Designing a minibinder for a Polaribacter DUF1569 protein

A phenylalanine on a target loop, met by side chains from two binder helices, is the most distinctive residue of this site. The target is a DUF1569 domain-containing protein from Polaribacter, and the binder is a 78-residue protein with four helices. Every structure and binding outcome here is a computer prediction, and none has been measured.

Target sequence: MTKFNQLRKPIISWVDFLNFDEVRAKLSTLKVDNAPVFGKMNSQQMIEHLSAVTQIANGNWKVDAFVSDDKMARRRPFLNTENELQMGFKASFLSEEPNDLKFTSIDAAIDDLINQIQVFVKVFTDDKNRIIVHPFFGELDFDYWKKFQVKHFTHHFKQFGLV

Starting binder sequence: MTEEEKKEVLERFNKRLKKEYDKLTPSQQKLAKEFFKMAGFYLGEGAVLTYIDMVNLSPDEAIDDKLDDVAYLIKRNE

Folding the sequences together gives this model.
């Protein structure tokens, strides 16, 4: 490996969350008791988390902004970079706690996730000018929502060794 | 950043978050816990490290930015 290659950013295996067959195939290798590489969610809690965030993306769950408009505008360009969402090392005293499960099986959670992604695509295909608010990145169109979802799915797929 | 540098930044963040948290009333502390449960990835350690990847934020600026987010959310919802 050349010294120039040692200075380059890592090559990231981005998850194409719009490839439904591949998303289902990878998630179907998981069992509920698989240990995450980081964080506190079990595998089904992670799948249901991706579904909940996809429900924000597809407009089924409307959320208010968590930060000021100025901060959202400053943060939005991050979505157009090749940088990943970063993982933490250990829980803070105010650490995130996983939500209770909604589905009786991991397969049902996977089915729901795929359905929510399909609704996401349909919403933006039906109205190419649609804007849906992300609570931390603000008003996003389809292109920017896809950029966010790629980073988000990649983060959680890495959480369970799927990429 | 090296893994050791990331740990040091996160230790500073957690220490400063605890200091600000301890100044809160019990009802404000309850709100802070609910926000971290609901949106912790956007408020917590991952978010701090993610913002350092942005070209205009130093480690201390990223910490300040996330502490400001927590304070903003509490004030808007109390």
């Amino acid at each position: 490996m050349t010294k120039f290659n040692q200075l380059r950013k890592p090559i990231i295996s981005w998850v194409d969350f719009l490839n439904f067959d591949e998303v289902r195939a990878k998630l179907s290798t998981l069992k509920v008791d698989n240990a995450p590489v980081f964080g506190k969610m079990n595998s089904q809690q992670m799948i249901e988390h991706l579904s909940a965030v996809t429900q924000i993306a597809n407009g089924n769950w409307k959320v208010d902004a968590f930060v000021s408009d100025d901060k959202m505008a400053r943060r939005r360009p991050f979505l157009n970079t090749e940088n990943e969402l970063q993982m933490g090392f250990k829980a803070s005293f105010l650490s995130e706690e996983p939500n209770d499960l909604k589905f009786t099986s991991i397969d049902a959670a996977i089915d729901d996730l795929i359905n929510q992604i399909q609704v996401f695509v349909k919403v933006f295909t039906d109205d190419k000018n649609r804007i849906i608010v992300h609570p931390f990145f603000g008003e996003l169109d389809f292109d920017y929502w896809k950029k966010f979802q790629v980073k988000h799915f990649t983060h959680h797929f890495k959480q369970f060794g799927l990429v | 950043m090296t893994e050791e540098e990331k740990k040091e930044v996160l230790e500073r963040f957690n220490k400063r978050l605890k200091k600000e948290y301890d100044k809160l009333t019990p009802s404000q502390q309850k709100l802070a816990k609910e926000f971290f449960k609901m949106a912790g990835f956007y408020l917590g350690e991952g978010a701090v490290l993610t913002y350092i990847d942005m070209v205009n934020l130093s480690p201390d600026e990223a910490i300040d930015d996330k502490l400001d987010d927590v304070a903003y959310l509490i004030k808007r919802n109390e």

That phenylalanine is target Phe66, which touches binder helices 2 and 4. Helix 1 lies along target Phe89, Phe93 and Leu94, helix 3 covers target Arg75 and Phe78, and the acidic side of helix 4 faces target Lys71 and Arg75. All mutations are in the binder. Each candidate is made from the current lead and compared with it, beginning with the starting design.

Q: Could p.Asp68Glu weaken the interaction with the target?

A: Unlikely; predicted binding stays similar. Binder Asp68, in helix 4, only grazes target Lys71, while the longer glutamate forms a salt bridge with it. That lysine already pairs with binder Asp65 and Asp69, which may be why another acidic partner adds little. The mutation is not kept.

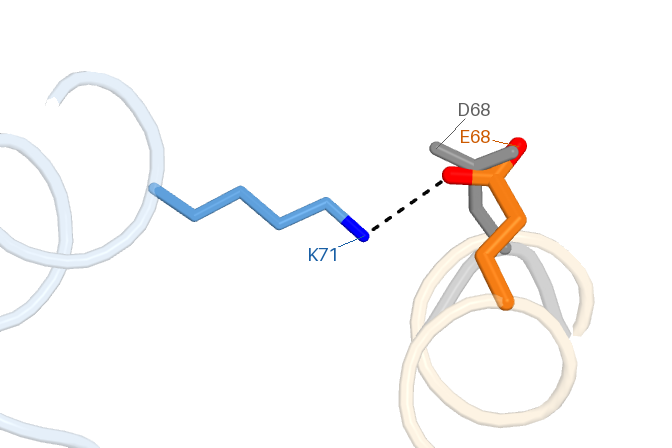
The p.Asp68Glu mutation is shown with the old side chain in gray, the new one in orange and target Lys71 in blue. Dashes in these pictures mark polar contacts in a single prediction; the text follows the consensus of the predictions, so the two can differ.

Q: Is p.Phe41Met positive, negative or null for affinity?

A: Null, according to the prediction. In helix 2, binder Phe41 rests against target Leu85 and His155, whereas methionine lies against target His152. One nonpolar side chain seems to stand in for the other, trading contacts of similar worth. The current lead keeps its phenylalanine.

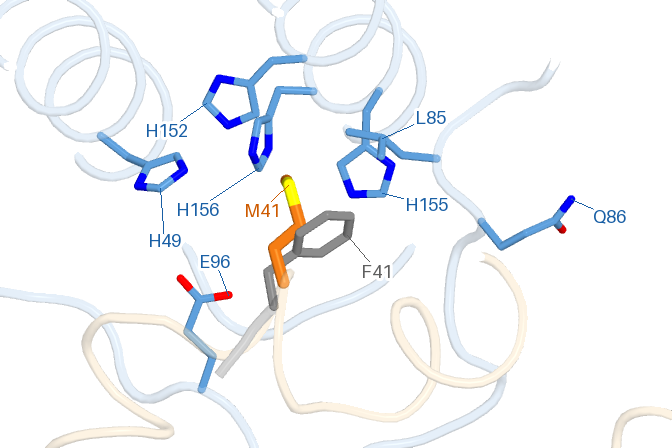
The p.Phe41Met mutation is shown among target residues including Leu85, His152 and His155.

Q: Is it true that p.Phe36Ile would leave binding to the target unaffected?

A: Yes, modelled binding is essentially unaffected. Binder Phe36, in helix 2, contacts target Leu94. Isoleucine preserves that contact and also touches target Ser95, suggesting that a branched aliphatic side chain serves as well here as an aromatic ring. This candidate does not replace the current lead.

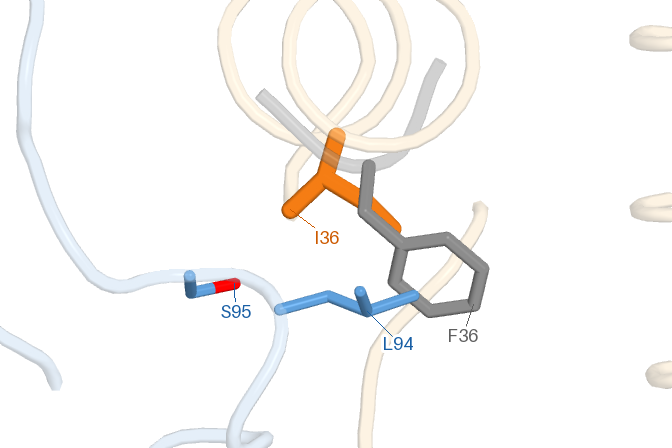
The p.Phe36Ile mutation is shown beside target Leu94 and Ser95.

Q: How does p.Phe41Met + p.Tyr51Phe change affinity for the target?

A: It is predicted to lower it. In the current lead, binder Phe41 contacts target Leu85 and His155, while binder Tyr51, in helix 3, lies against target Arg75 and hydrogen bonds to it. The candidate cannot be placed reliably on the target, so its contacts are unknown. Since p.Phe41Met alone makes little difference, the likely cause is removal of the tyrosine hydroxyl, by itself or in combination with the methionine. Neither mutation is kept.

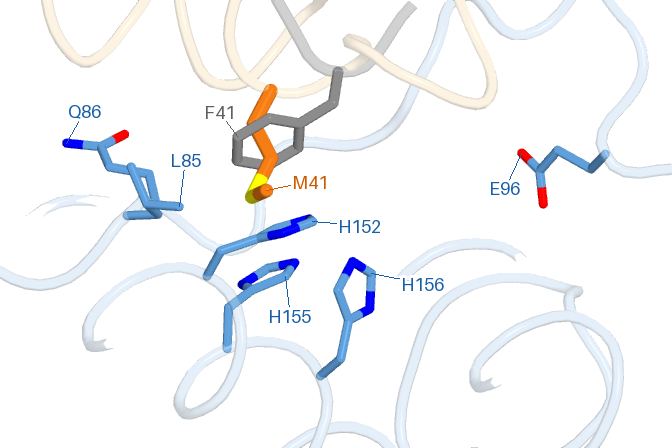
The p.Phe41Met mutation of this pair is shown with target residues including Leu85, His152 and His155.

Q: Could p.Tyr21Leu + p.Thr50Tyr weaken the interaction with the target?

A: Yes, it is expected to weaken it greatly. Binder Tyr21, in helix 1, leans on target Phe93 and Leu94. Binder Thr50, in helix 3, fits against target Phe78 and Leu85 and hydrogen bonds to the backbone of target Gln86. No dependable bound structure emerges for the candidate. Tyrosine may be too bulky for the threonine's place, and leucine may cover less of the target loop than a ring does, but the effects cannot be separated. The current lead stands.

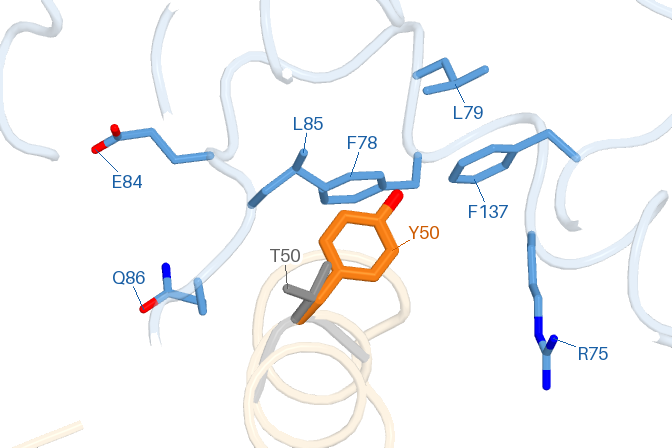
The p.Thr50Tyr mutation is shown near target Phe78, Leu85 and Gln86, with the candidate laid onto the earlier design's pose.

Q: Does p.Met54Arg rate as positive, negative or null for affinity?

A: Strongly negative, by prediction. Binder Met54, in helix 3, nestles against target Arg75 and Phe78. The candidate's placement is uncertain, but the chemistry suggests a reason: a flexible nonpolar side chain gives way to a positive charge, beside a target arginine and on a hydrophobic patch. Methionine stays.

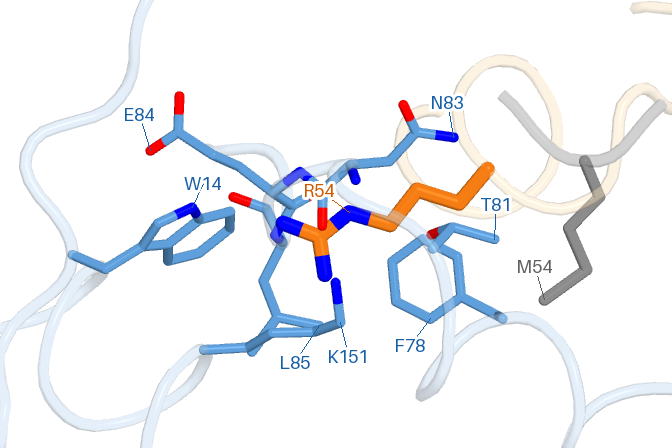
The p.Met54Arg mutation is shown near target Phe78, Asn83 and Leu85, with the candidate laid onto the earlier design's pose.

Q: Is it true that p.Gly46Ser + p.Thr50His would leave binding unaffected?

A: No, binding is predicted to drop. Binder Gly46, in the loop before helix 3, only brushes target Gln86, Met87 and Gly88. Serine could restrict that loop, while histidine may not reproduce the fit of binder Thr50 against target Phe78 and Leu85 or its bond to the target backbone. With no trustworthy model of the complex and neither mutation tried alone, both explanations stay open. The pair is set aside.

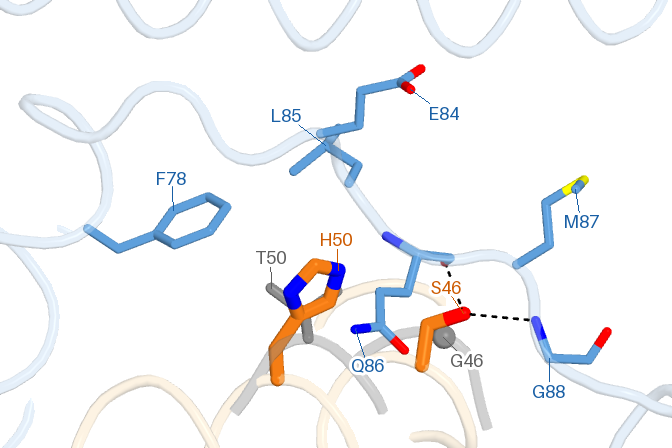
The p.Gly46Ser + p.Thr50His pair is shown with target Phe78 and the target stretch from Glu84 to Gly88.

Q: How does p.Lys33Gly + p.Asp65His change affinity for the target?

A: It lowers predicted affinity sharply. Binder Lys33, in helix 2, makes only glancing contact with target Leu94. Binder Asp65, in helix 4, forms salt bridges with target Lys71 and Arg75, and its backbone hydrogen bonds to the same lysine. The new contacts cannot be read with confidence. Histidine removes a well-placed negative charge and glycine tends to destabilize helices, so either could contribute. Neither is carried forward.

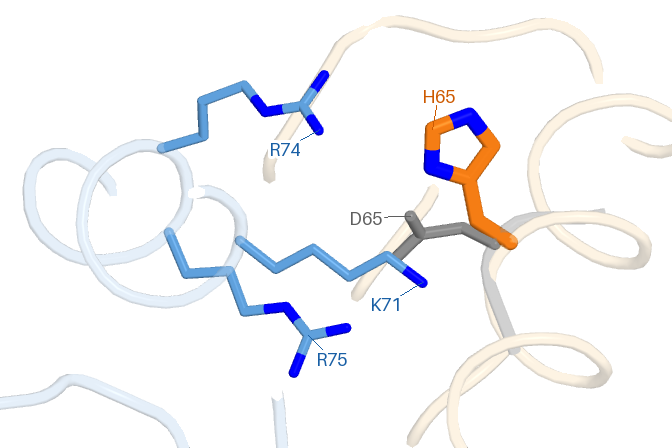
The p.Asp65His mutation is shown with target Lys71, Arg74 and Arg75.

Q: Could p.Asp68Asn + p.Asp69Glu weaken the interaction with the target?

A: Yes, the computed interaction is weaker. Binder Asp69, in helix 4, touches target Val67 and bridges to both target Lys71 and Arg75. Glutamate keeps the valine and arginine contacts but loses the lysine. Binder Asn68 has no stable contact where aspartate grazes that lysine, and the backbone hydrogen bond from binder Asp65 to it also disappears. Poorer engagement of target Lys71 plausibly explains the result, though neither mutation can be singled out. The current lead is unchanged.

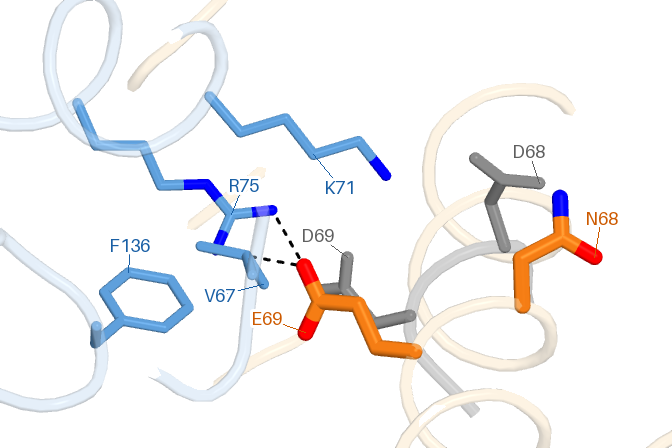
The p.Asp68Asn + p.Asp69Glu pair is shown with target Val67, Lys71, Arg75 and Phe136.

Q: Is p.Lys6Arg positive, negative or null for affinity?

A: The expected effect is null. Binder Lys6, in helix 1, lies against target Phe89, and arginine does the same. Both offer the ring a long side chain with a positive tip, which probably makes them interchangeable here. Lysine stays.

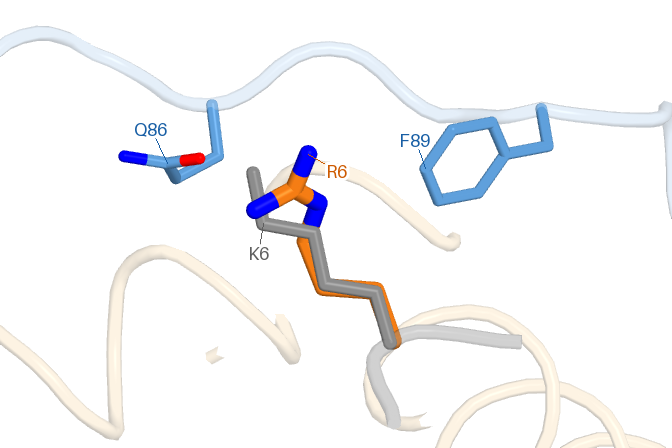
The p.Lys6Arg mutation is shown beside target Gln86 and Phe89.

Q: Is it true that p.Phe36Leu + p.Thr50Met would leave binding unaffected?

A: No, modelled binding drops. The candidate has no reliable bound arrangement. Leucine preserves the nonpolar character that binder Phe36 presents to target Leu94, whereas methionine lacks the hydroxyl that binder Thr50 offers the backbone of target Gln86. Tyrosine, histidine and methionine at binder position 50 all accompany poorer predictions, suggesting a need for a small hydrogen-bonding side chain, although each comes with a second mutation. The pair is not kept.

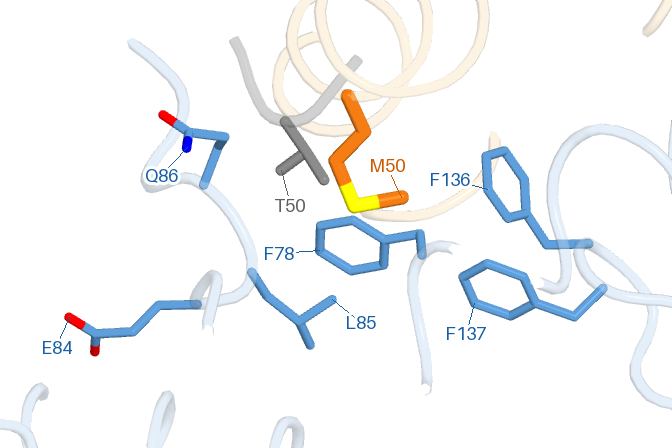
The p.Thr50Met mutation is shown with target residues including Phe78, Leu85 and Gln86.

Q: How does p.Gly46Tyr change affinity for the target?

A: Predicted affinity is about the same. Binder Gly46 skims target Gln86 through Gly88, while tyrosine settles against target Phe136. Helix 2 contacts shift as well: binder Phe35 gains target Phe66, and binder Phe41 exchanges target Leu85 for packing and a backbone hydrogen bond with target His49. Meanwhile, binder Tyr42 loses its packing and hydrogen bond with target His134. Gains and losses appear to cancel, and glycine stays.

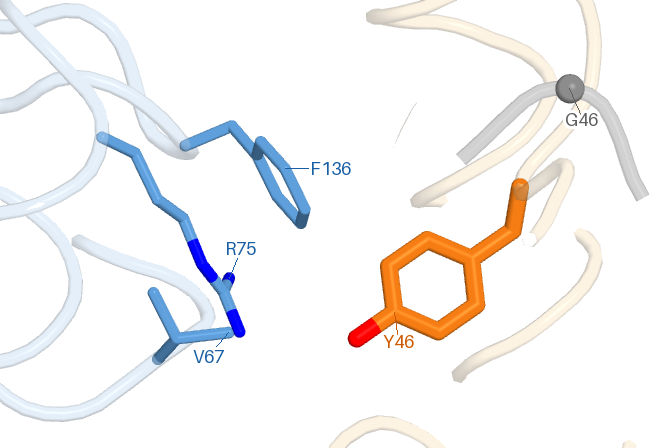
The p.Gly46Tyr mutation is shown with target Val67, Arg75 and Phe136, with the old binder laid onto the new pose.

Q: Could p.Leu73Phe weaken the interaction with the target?

A: Unlikely; it is predicted to strengthen it greatly. Binder Leu73, in helix 4, contacts target Phe66, and phenylalanine meets the same partner with a broader, aromatic surface. Elsewhere, binder Phe35 gains target Phe66 and Val67, and binder Asn14 gains target Ala91. Binder Lys7, Ala39 and Phe41 lose contact with target Phe89, Phe66 and Leu85, respectively. A better-packed aromatic cluster around target Phe66 may outweigh those losses. This candidate becomes the current lead.

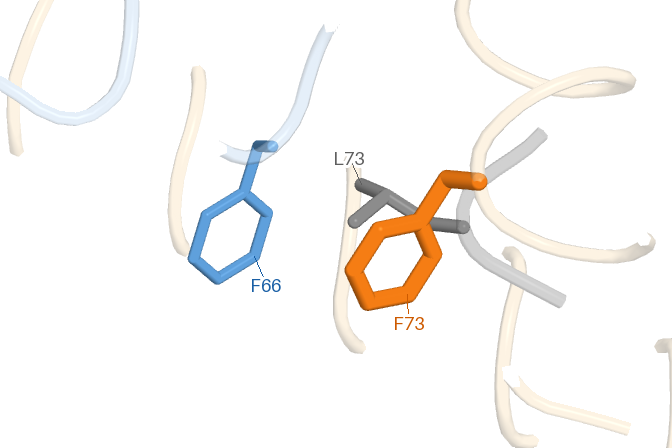
The p.Leu73Phe mutation is shown beside target Phe66.

Q: Does p.Tyr42Met rate as positive, negative or null for affinity?

A: Strongly positive, by prediction. In the current lead, binder Tyr42 of helix 2 contacts target Ile56, Pro135 and Phe136. Methionine retains these and also reaches target Val53, His134 and Phe148, so its slender, flexible chain probably fits this largely hydrophobic pocket better than a rigid ring with a polar tip. Binder Met38 gains target Pro135 and binder Phe41 gains target Trp61, while binder Leu17 and Glu45 lose target Leu94 and Phe38, respectively. The candidate, carrying both Met42 and Phe73, becomes the current lead.

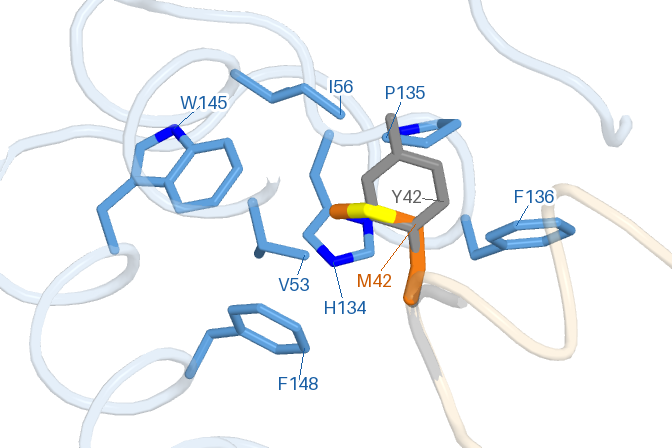
The p.Tyr42Met mutation is shown with target Val53, Ile56, His134, Pro135, Phe136, Trp145 and Phe148.

Q: Is it true that p.Phe36Ile + p.Gly40Asp would leave binding unaffected?

A: No, binding is expected to rise. Both positions lie in helix 2. Binder Ile36 touches target Leu94 just as phenylalanine does, and neither glycine nor aspartate at binder position 40 makes a lasting target contact. Binder Arg76 loses a hydrogen bond to the backbone of target Ala65. These contacts do not explain the gain. Although p.Phe36Ile alone is neutral in the starting design, the background now differs, so the credit stays with the pair. Both mutations are kept.

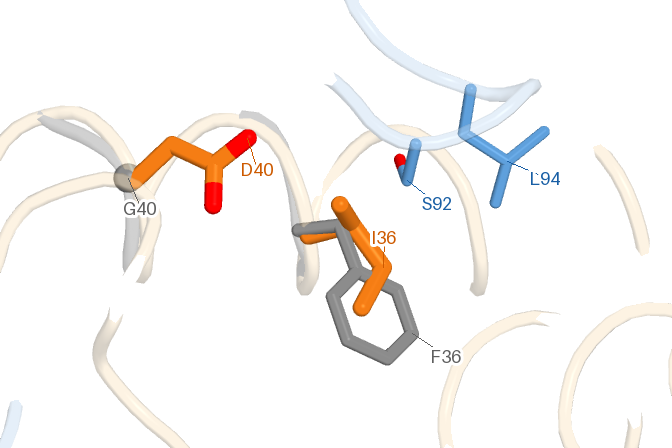
The p.Phe36Ile + p.Gly40Asp pair is shown with target Ser92 and Leu94.

The best design overall carries p.Phe36Ile + p.Gly40Asp + p.Tyr42Met + p.Leu73Phe. It is predicted to bind far better than the starting design, and its interface is modelled with confidence.

Final binder sequence: MTEEEKKEVLERFNKRLKKEYDKLTPSQQKLAKEFIKMADFMLGEGAVLTYIDMVNLSPDEAIDDKLDDVAYFIKRNE

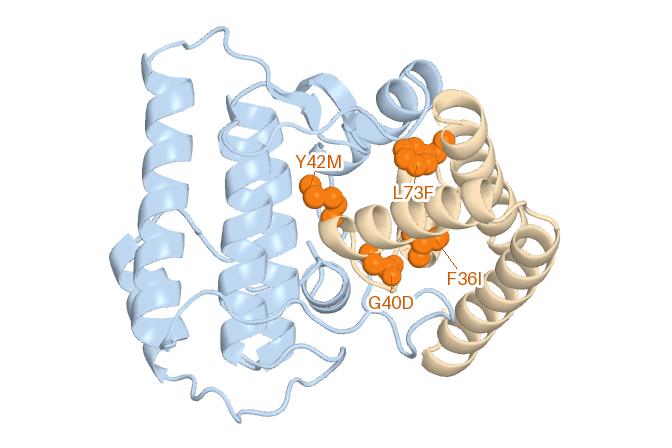
The whole final complex is shown with the target in pale blue, the binder in pale orange and side chains that differ from the start as orange spheres.

For this target, the predictions favor well-fitted hydrophobic side chains: phenylalanine at binder position 73 against target Phe66, methionine at 42 in the pocket around target Val53, Ile56 and Phe148, and methionine at 54 against target Phe78. Binder Ile36 and Asp40 are favored as a pair. Among polar contacts, the predictions support keeping binder Asp65 and Asp69 opposite target Lys71 and Arg75, binder Thr50 at the backbone of target Gln86, and binder Tyr51 beside target Arg75, though that evidence comes from paired mutations.

Binder positions 6, 36, 41, 46 and 68 each tolerate the single substitution tried, so a new contact does not by itself promise better predicted binding. The predictions argue against arginine at binder position 54 and, more tentatively, against a bulky side chain at 50 or changes that disturb the aspartates engaging target Lys71.